Q: The target is endoribonuclease YbeY from the Parcubacteria group: MRTRSVEVRNTTRTKFPRIPFESIARKILGSHYELSLVICGDARARSLNRKYRKKGYATNVLSFPLTKNDGEIFLNMRAAEREAKKYNVSLRTRLMFLFIHACLHLKGVRHGPKMELLEQKTLKQFI

The starting binder is a nanobody: EVQLVESGGGVVQPGGSLRLSCAASGFTVDYFPVAWYRQAAGIERELIASINVDGNTNYVDSVKGRFTISRDNSENTMYLQMNSLRAEDTGLYYCARISSLTFEAKYWGQGTLVTVSS

Computed backbone of the complex, before any changes:
């Protein structure tokens, strides 16, 4: 019996808004995809970005396909908070956008007009 | 083939009002963050008003209370209502579609000129 397709681990001291991660992941990745979501801060995001992207800044989100039906997302809560404040969007909306973006990467969608459309259409459905 | 076409600029006296329009094609205006920018002579383009997909608006201090950004999905158009216009509001006004990833303006209109003079 499958109880959950998205495993969420919050490694920060910060509470975050209620987000329908399971529903979003099912819509983008399908019901057979096993997703690990790690909520992290700047230190972890910077370390991962340096190790796997060779970049020294604390990025907002990273995604790692493991198999065709398994993947991992690291979502930087600190970066999301800064961006939400700077651009006057709710933290919930910003976190959902970043999660959607990462799921589309795991699905194999490349950056460009197609990804931009899918991001916003999906986001609009859950706001 | 994203296109944005501004209209509604013109000459007005101080204290007057104008309504700028930005007709969008190639995307649904409600699905993206959209914004108005202003460029005065000799100055870089500045963001003055924006509306996000969740409906939240943002204004720079110099226009807050005088300008209102809005959009109409049935016309696929966004607007800037400008009231209590001042001489320093003179400039070229651009609408733009904003990237939700980077918050940079990537698609621009041609601009519409607003001149506030007595």
């Amino acid at each position: 019996m499958r109880t959950r397709s998205v495993e969420v681990r919050n490694t920060t001291r910060t509470k975050f808004p209620r987000i329908p991660f399971e529903s979003i992941a099912r819509k983008i990745l399908g019901s057979h995809y096993e997703l690990s979501l790690v909520i992290c801060g700047d230190a972890r995001a910077r370390s991962l970005n340096r190790k796997y992207r060779k970049k020294g800044y604390a990025t907002n989100v990273l995604s790692f396909p493991l198999t065709k039906n398994d993947g991992e997302i690291f979502l930087n809560m600190r970066a999301a908070e800064r961006e939400a404040k700077k651009y006057n969007v709710s933290l919930r909306t910003r976190l959902m956008f970043l999660f959607i973006h990462a799921c589309l990467h795991l699905k194999g969608v490349r950056h460009g007009p197609k990804m931009e459309l899918l991001e916003q259409k999906t986001l609009k459905q859950f706001i | 083939e994203v296109q944005l076409v501004e209209s509604g600029g013109g000459v007005v006296q101080p204290g007057g009002s104008l309504r700028l329009s930005c007709a969008a094609s190639g995307f649904t205006v409600d699905y993206f963050p959209v914004a108005w920018y202003r460029q005065a002579a000799g100055i870089e383009r500045e963001l003055i008003a924006s509306i996000n997909v969740d409906g939240n608006t943002n204004y720079v201090d110099s226009v807050k209370g005088r300008f209102t950004i809005s959009r109409d999905n049935s016309e696929n158009t966004m607007y800037l209502q400008m009231n209590s216009l001042r001489a320093e509001d003179t400039g070229l006004y651009y609408c733009a579609r904003i990237s939700s990833l980077t918050f940079e303006a990537k698609y621009w209109g041609q601009g519409t000129l607003v001149t506030v003079s007595s």

Where do they meet?

A: The binder's CDR1 lies by target Q120 and K124, CDR2 by target Y87 to T93, and CDR3 against target R94, F97 and H101. Numbering is sequential along each chain, not an antibody scheme. All structures and outcomes here are computed predictions, and real binding may differ.

Q: If S100K/L101R were made in the binder, would you call the result stronger or weaker?

A: Much weaker, by prediction. Binder S100 and L101 rest against target F97 and hydrogen-bond through their backbones to target R94. The variant cannot be placed reliably, perhaps because long, positive side chains suit neither the aromatic ring nor the arginine.

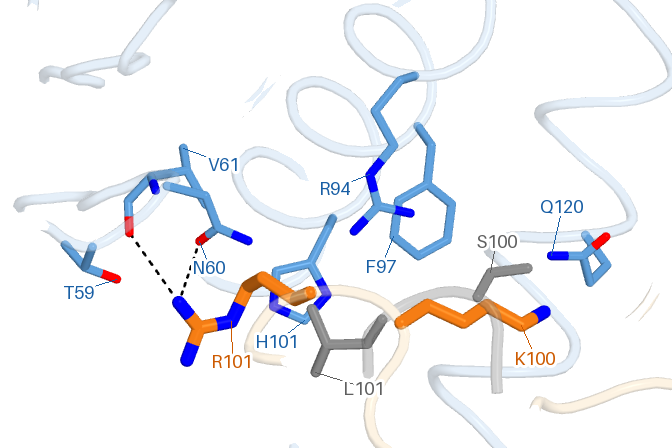
S100K/L101R near target R94, F97 and H101, with old side chains gray, new ones orange and target residues blue. The close-ups each come from a single predicted structure, whose polar contacts are dashed; only those that persist from model to model count as bonds in the text.

Q: For F32L, which way does binding move?

A: Upward, in the model, making this the running best. Binder F32 touches target E116 and Q120, while leucine touches only Q120. Binder T28 and D30 gain hydrogen bonds to Q120 as binder S100 loses its own. The smaller side chain may let CDR1 settle closer.

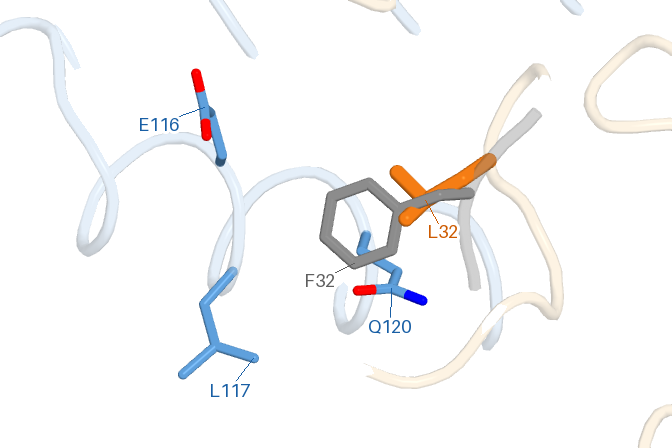
F32L beside target E116, L117 and Q120.

Q: Is it correct that N52Y/D54E outperforms the running best?

A: No, it is predicted to underperform badly. Tyrosine contacts target Y87 and V89 but lacks asparagine's hydrogen bonds to the target backbone. Binder position 54 keeps target T93 but loses V89 and S90, and CDR1 loses bonds to target Q120. This step cannot separate the changes.

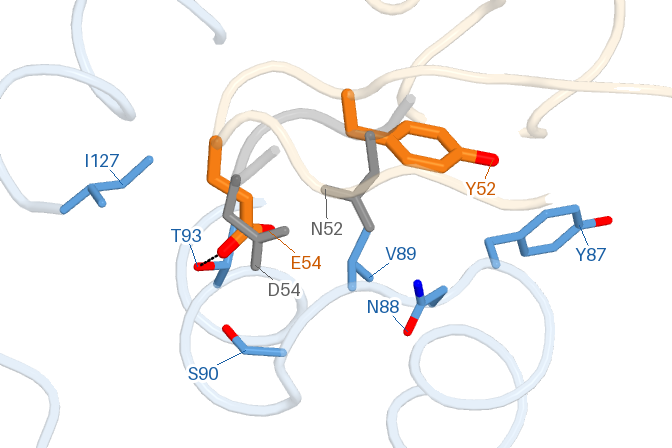
N52Y/D54E near target Y87, V89, S90 and T93.

Q: I'm deciding whether to order D54E/S100P. Does it bind better or worse than the running best?

A: Far worse, the prediction says. Both new residues keep their predecessors' contacts, but binder L101 loses its backbone bond to target R94, and binder D30 its bonds to target Q120. The damage may therefore be indirect.

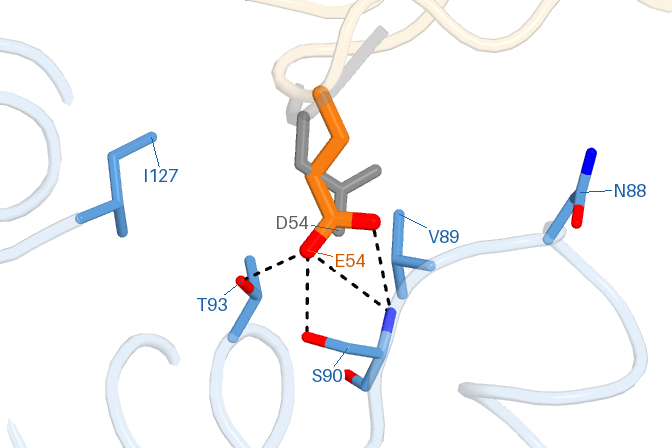
D54E beside target V89, S90 and T93.

Q: Does L32I/N56R represent an improvement?

A: Yes, a predicted improvement, and both changes carry forward. Isoleucine meets target Q120 as leucine does. Arginine still hydrogen-bonds to target N88 and stretches along V89 and S90, although binder D54 loses its bond to target T93. The wider contact may help, but neither change can be credited alone.

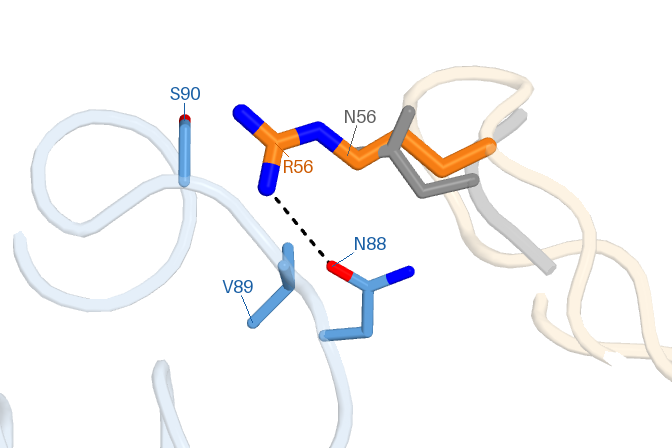
N56R beside target N88, V89 and S90.

Q: Is Y31W something I'd regret ordering?

A: Probably, as modelled binding gets worse. Either ring lies against target K124 and I127, so the contacts don't explain the drop.

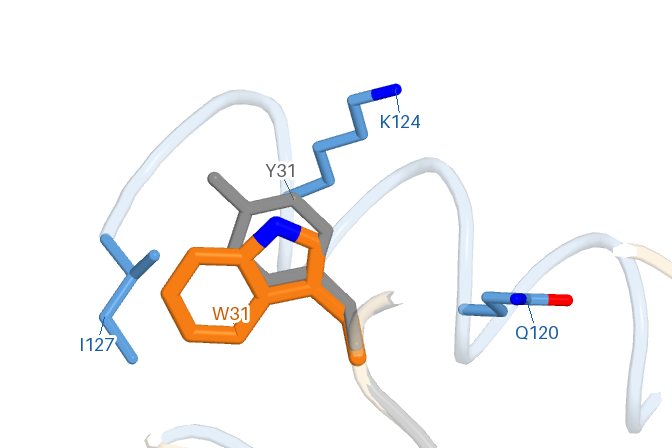
Y31W near target K124 and I127.

Q: Would N52P make a stronger or weaker binder?

A: A far weaker one is expected. Proline touches target V89 but cannot donate asparagine's hydrogen bonds to the backbone of target Y87 and N88. Binder T28 and D30 also lose bonds to target Q120, though binder S100 gains one. The rigid ring may disturb how the loops sit.

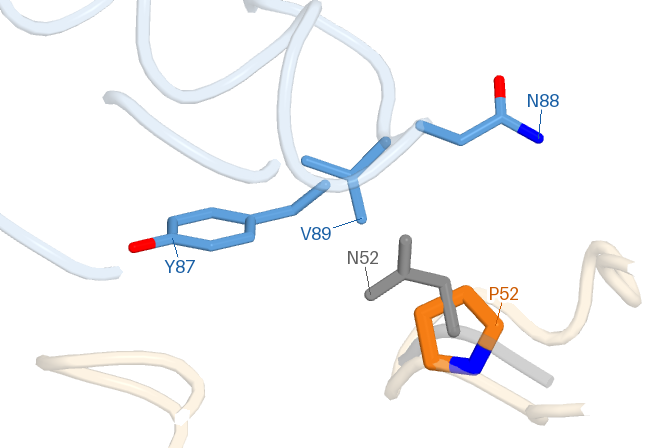
N52P beside target Y87, N88 and V89.

Q: In which direction does F103W take binding?

A: Downward, by prediction. Binder F103 sits against target Y87 and R94, whereas tryptophan keeps only Y87. The larger ring may fit poorly alongside the arginine.

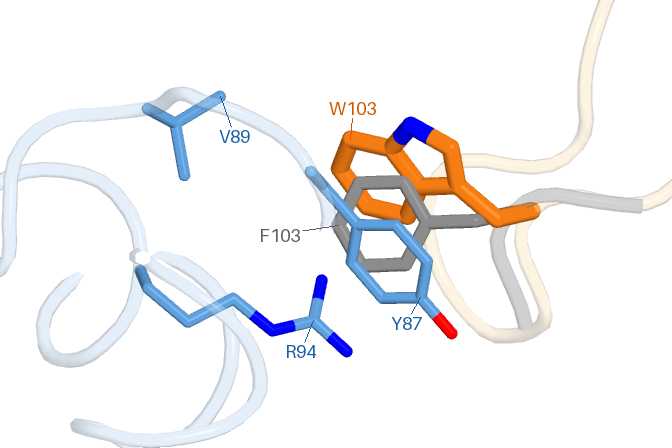
F103W near target Y87 and R94.

Q: Does D54R outperform the running best?

A: No, its computed binding falls far short. Binder D54 touches target V89 and hydrogen-bonds to the backbone of target S90. With arginine, no dependable arrangement emerges. A long, positive hydrogen-bond donor probably cannot stand in for an acidic acceptor here.

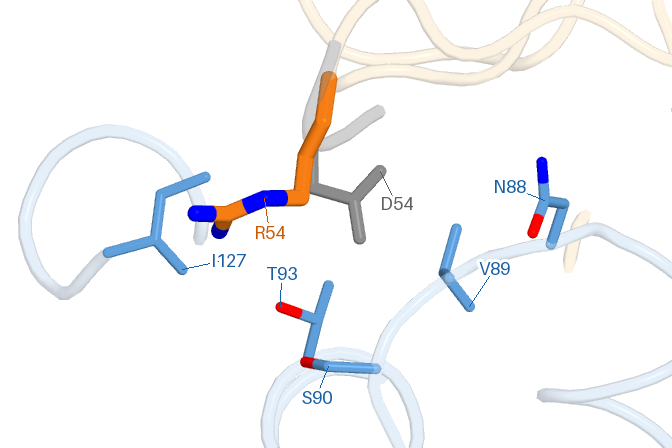
D54R near target V89, S90 and T93.

Q: If I order S100W, should I expect better or worse binding?

A: Expect much worse. Serine fits against target F97, its backbone bonded to target R94, while tryptophan leaves the binder's placement uncertain. There may be no room for so large a ring.

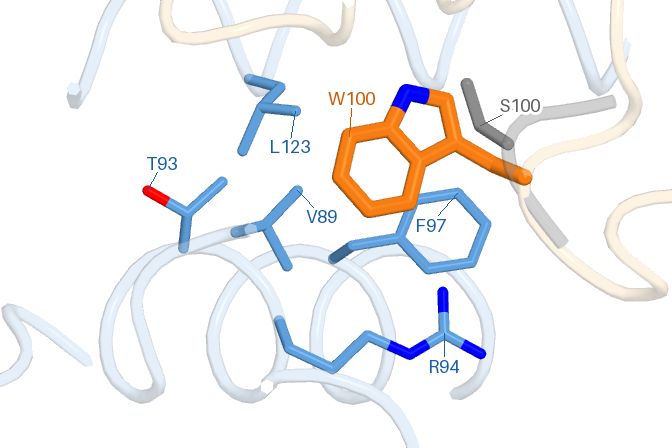
S100W near target T93, R94 and F97.

Q: Is F103R an improvement?

A: No, a large predicted regression. Phenylalanine's contacts with target Y87 and R94 give way to a complex that cannot be modelled with confidence. Repulsion from the positive R94 is a plausible cause.

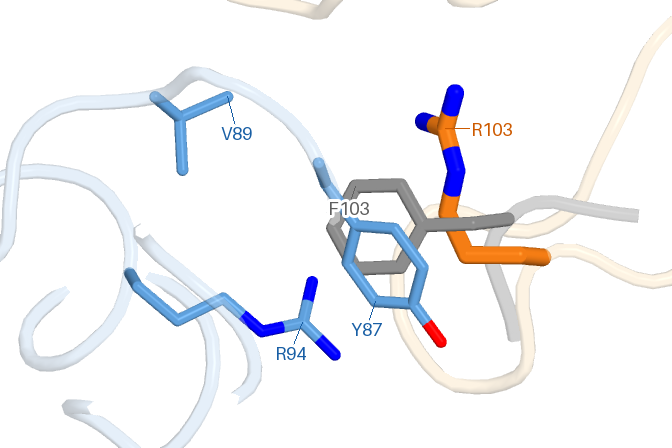
F103R near target Y87 and R94.

Q: Would I regret ordering D54E alone?

A: No, it improves predicted binding and joins the running best. Glutamate keeps aspartate's contacts and adds hydrogen bonds to the side chains of target S90 and T93, probably helped by its reach. Binder Y107 gains a bond to target E116, while binder R56 and N58 lose contacts with target N88. This casts suspicion on its earlier partners, N52Y and S100P, though the background differs.

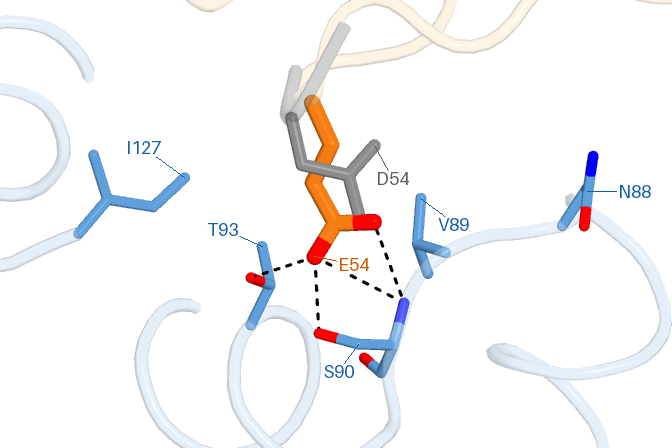
D54E beside target V89, S90 and T93.

Q: With I32F/N52T, would you call the binder stronger or weaker?

A: Weaker, as modelled. Phenylalanine regains target E116 and binder Y31 gains contacts, but binder T28 and D30 lose the bonds to target Q120 that came with F32L. Threonine keeps target V89 without asparagine's bonds to the target backbone.

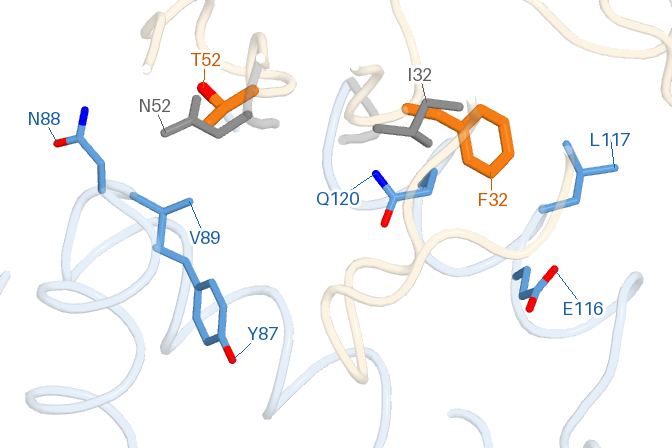
I32F/N52T near target Y87, V89, E116 and Q120.

Q: Which way does binding go with S100P alone?

A: Sharply downward, in the prediction. Proline keeps serine's contacts with target R94 and F97. Binder D30 loses a bond to target Q120, and binder K106 some contact with target E116, which hardly explains so large a drop. Proline may strain CDR3.

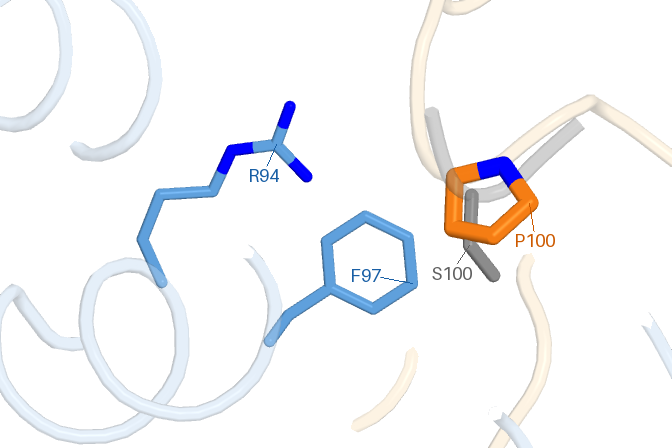
S100P beside target R94 and F97.

Q: Is it correct that N52T alone beats the running best?

A: No, it is predicted to be on par, so N52 stays. The bonds to the backbone of target Y87 and N88 disappear, but binder R56 and N58 form bonds to N88, perhaps compensating. That points to I32F as the liability in I32F/N52T.

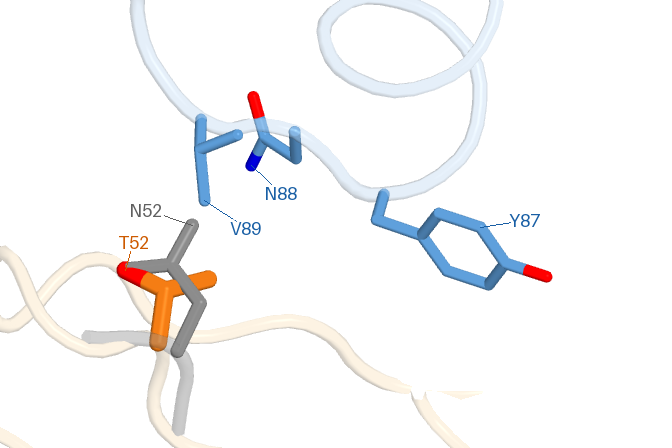
N52T beside target Y87, N88 and V89.

Q: I'm considering N52T/F103N. Better or worse?

A: Worse, with a drop in computed binding. Threonine again loses asparagine's bonds as its neighbours pick up target N88. Binder N103 keeps target Y87 but loses R94. Since N52T alone is neutral, removing the phenyl ring is the likely cost.

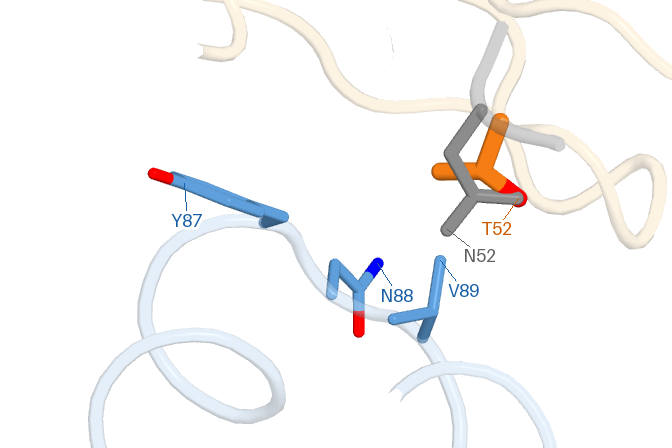
N52T near target Y87, N88 and V89.

Q: Does I32F/S100P improve binding?

A: No, the model shows a regression. Phenylalanine adds target E116 and L117, and proline adds target Q120, yet binder T28 and D30 again lose bonds to Q120. The added contacts may explain why the drop is milder than with S100P alone.

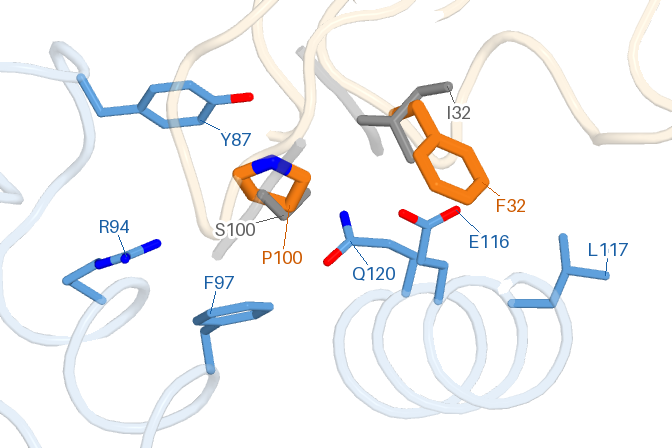
I32F/S100P near target R94, F97, E116 and Q120.

Q: Is F103V an order I'd regret?

A: Probably, since predicted binding gets much worse. Valine touches target K86 and Y87 but loses phenylalanine's contact with target R94, and binder V53 comes away from target L123. A short, branched side chain seems a poor substitute for the flat ring.

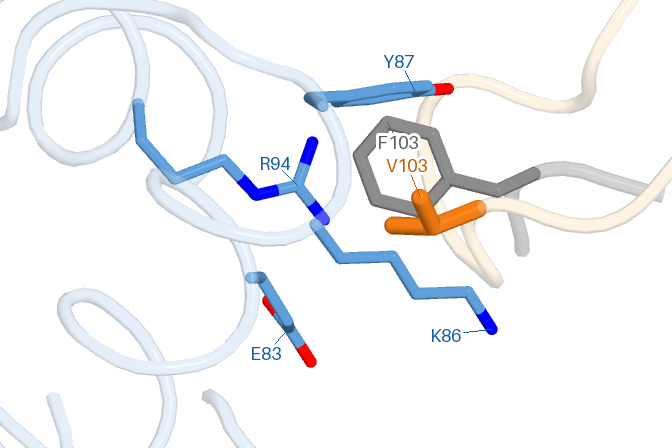
F103V near target K86, Y87 and R94.

Q: Which design comes out best overall?

A: The one carrying F32I/D54E/N56R, predicted to bind far better than the start: EVQLVESGGGVVQPGGSLRLSCAASGFTVDYIPVAWYRQAAGIERELIASINVEGRTNYVDSVKGRFTISRDNSENTMYLQMNSLRAEDTGLYYCARISSLTFEAKYWGQGTLVTVSS

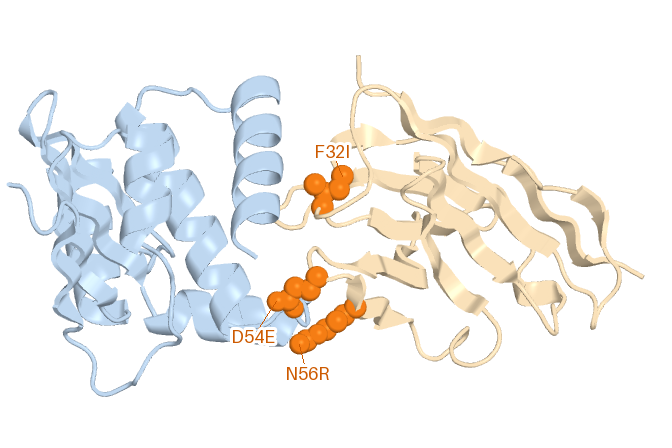
The final complex, with the target pale blue, the binder pale orange and the F32I/D54E/N56R side chains as orange spheres.

Q: What does this target want from a binder?

A: The predictions favor contact from all three loops. In CDR1, that means leucine or isoleucine at 32, with binder T28 and D30 hydrogen-bonded to target Q120, D30 paired with target K124, and tyrosine at 31. In CDR2, they favor glutamate at 54, reaching target S90 and T93, and a small polar asparagine or threonine at 52. Binder R56 is retained, but its own contribution is unresolved. In CDR3, they favor a small serine at 100 and a hydrophobic leucine at 101 against target F97, with phenylalanine at 103 meeting target Y87 and R94.

They disfavor proline at binder positions 52 and 100, tryptophan at 31, 100 and 103, phenylalanine at 32, and positive charge at 54 or facing target R94.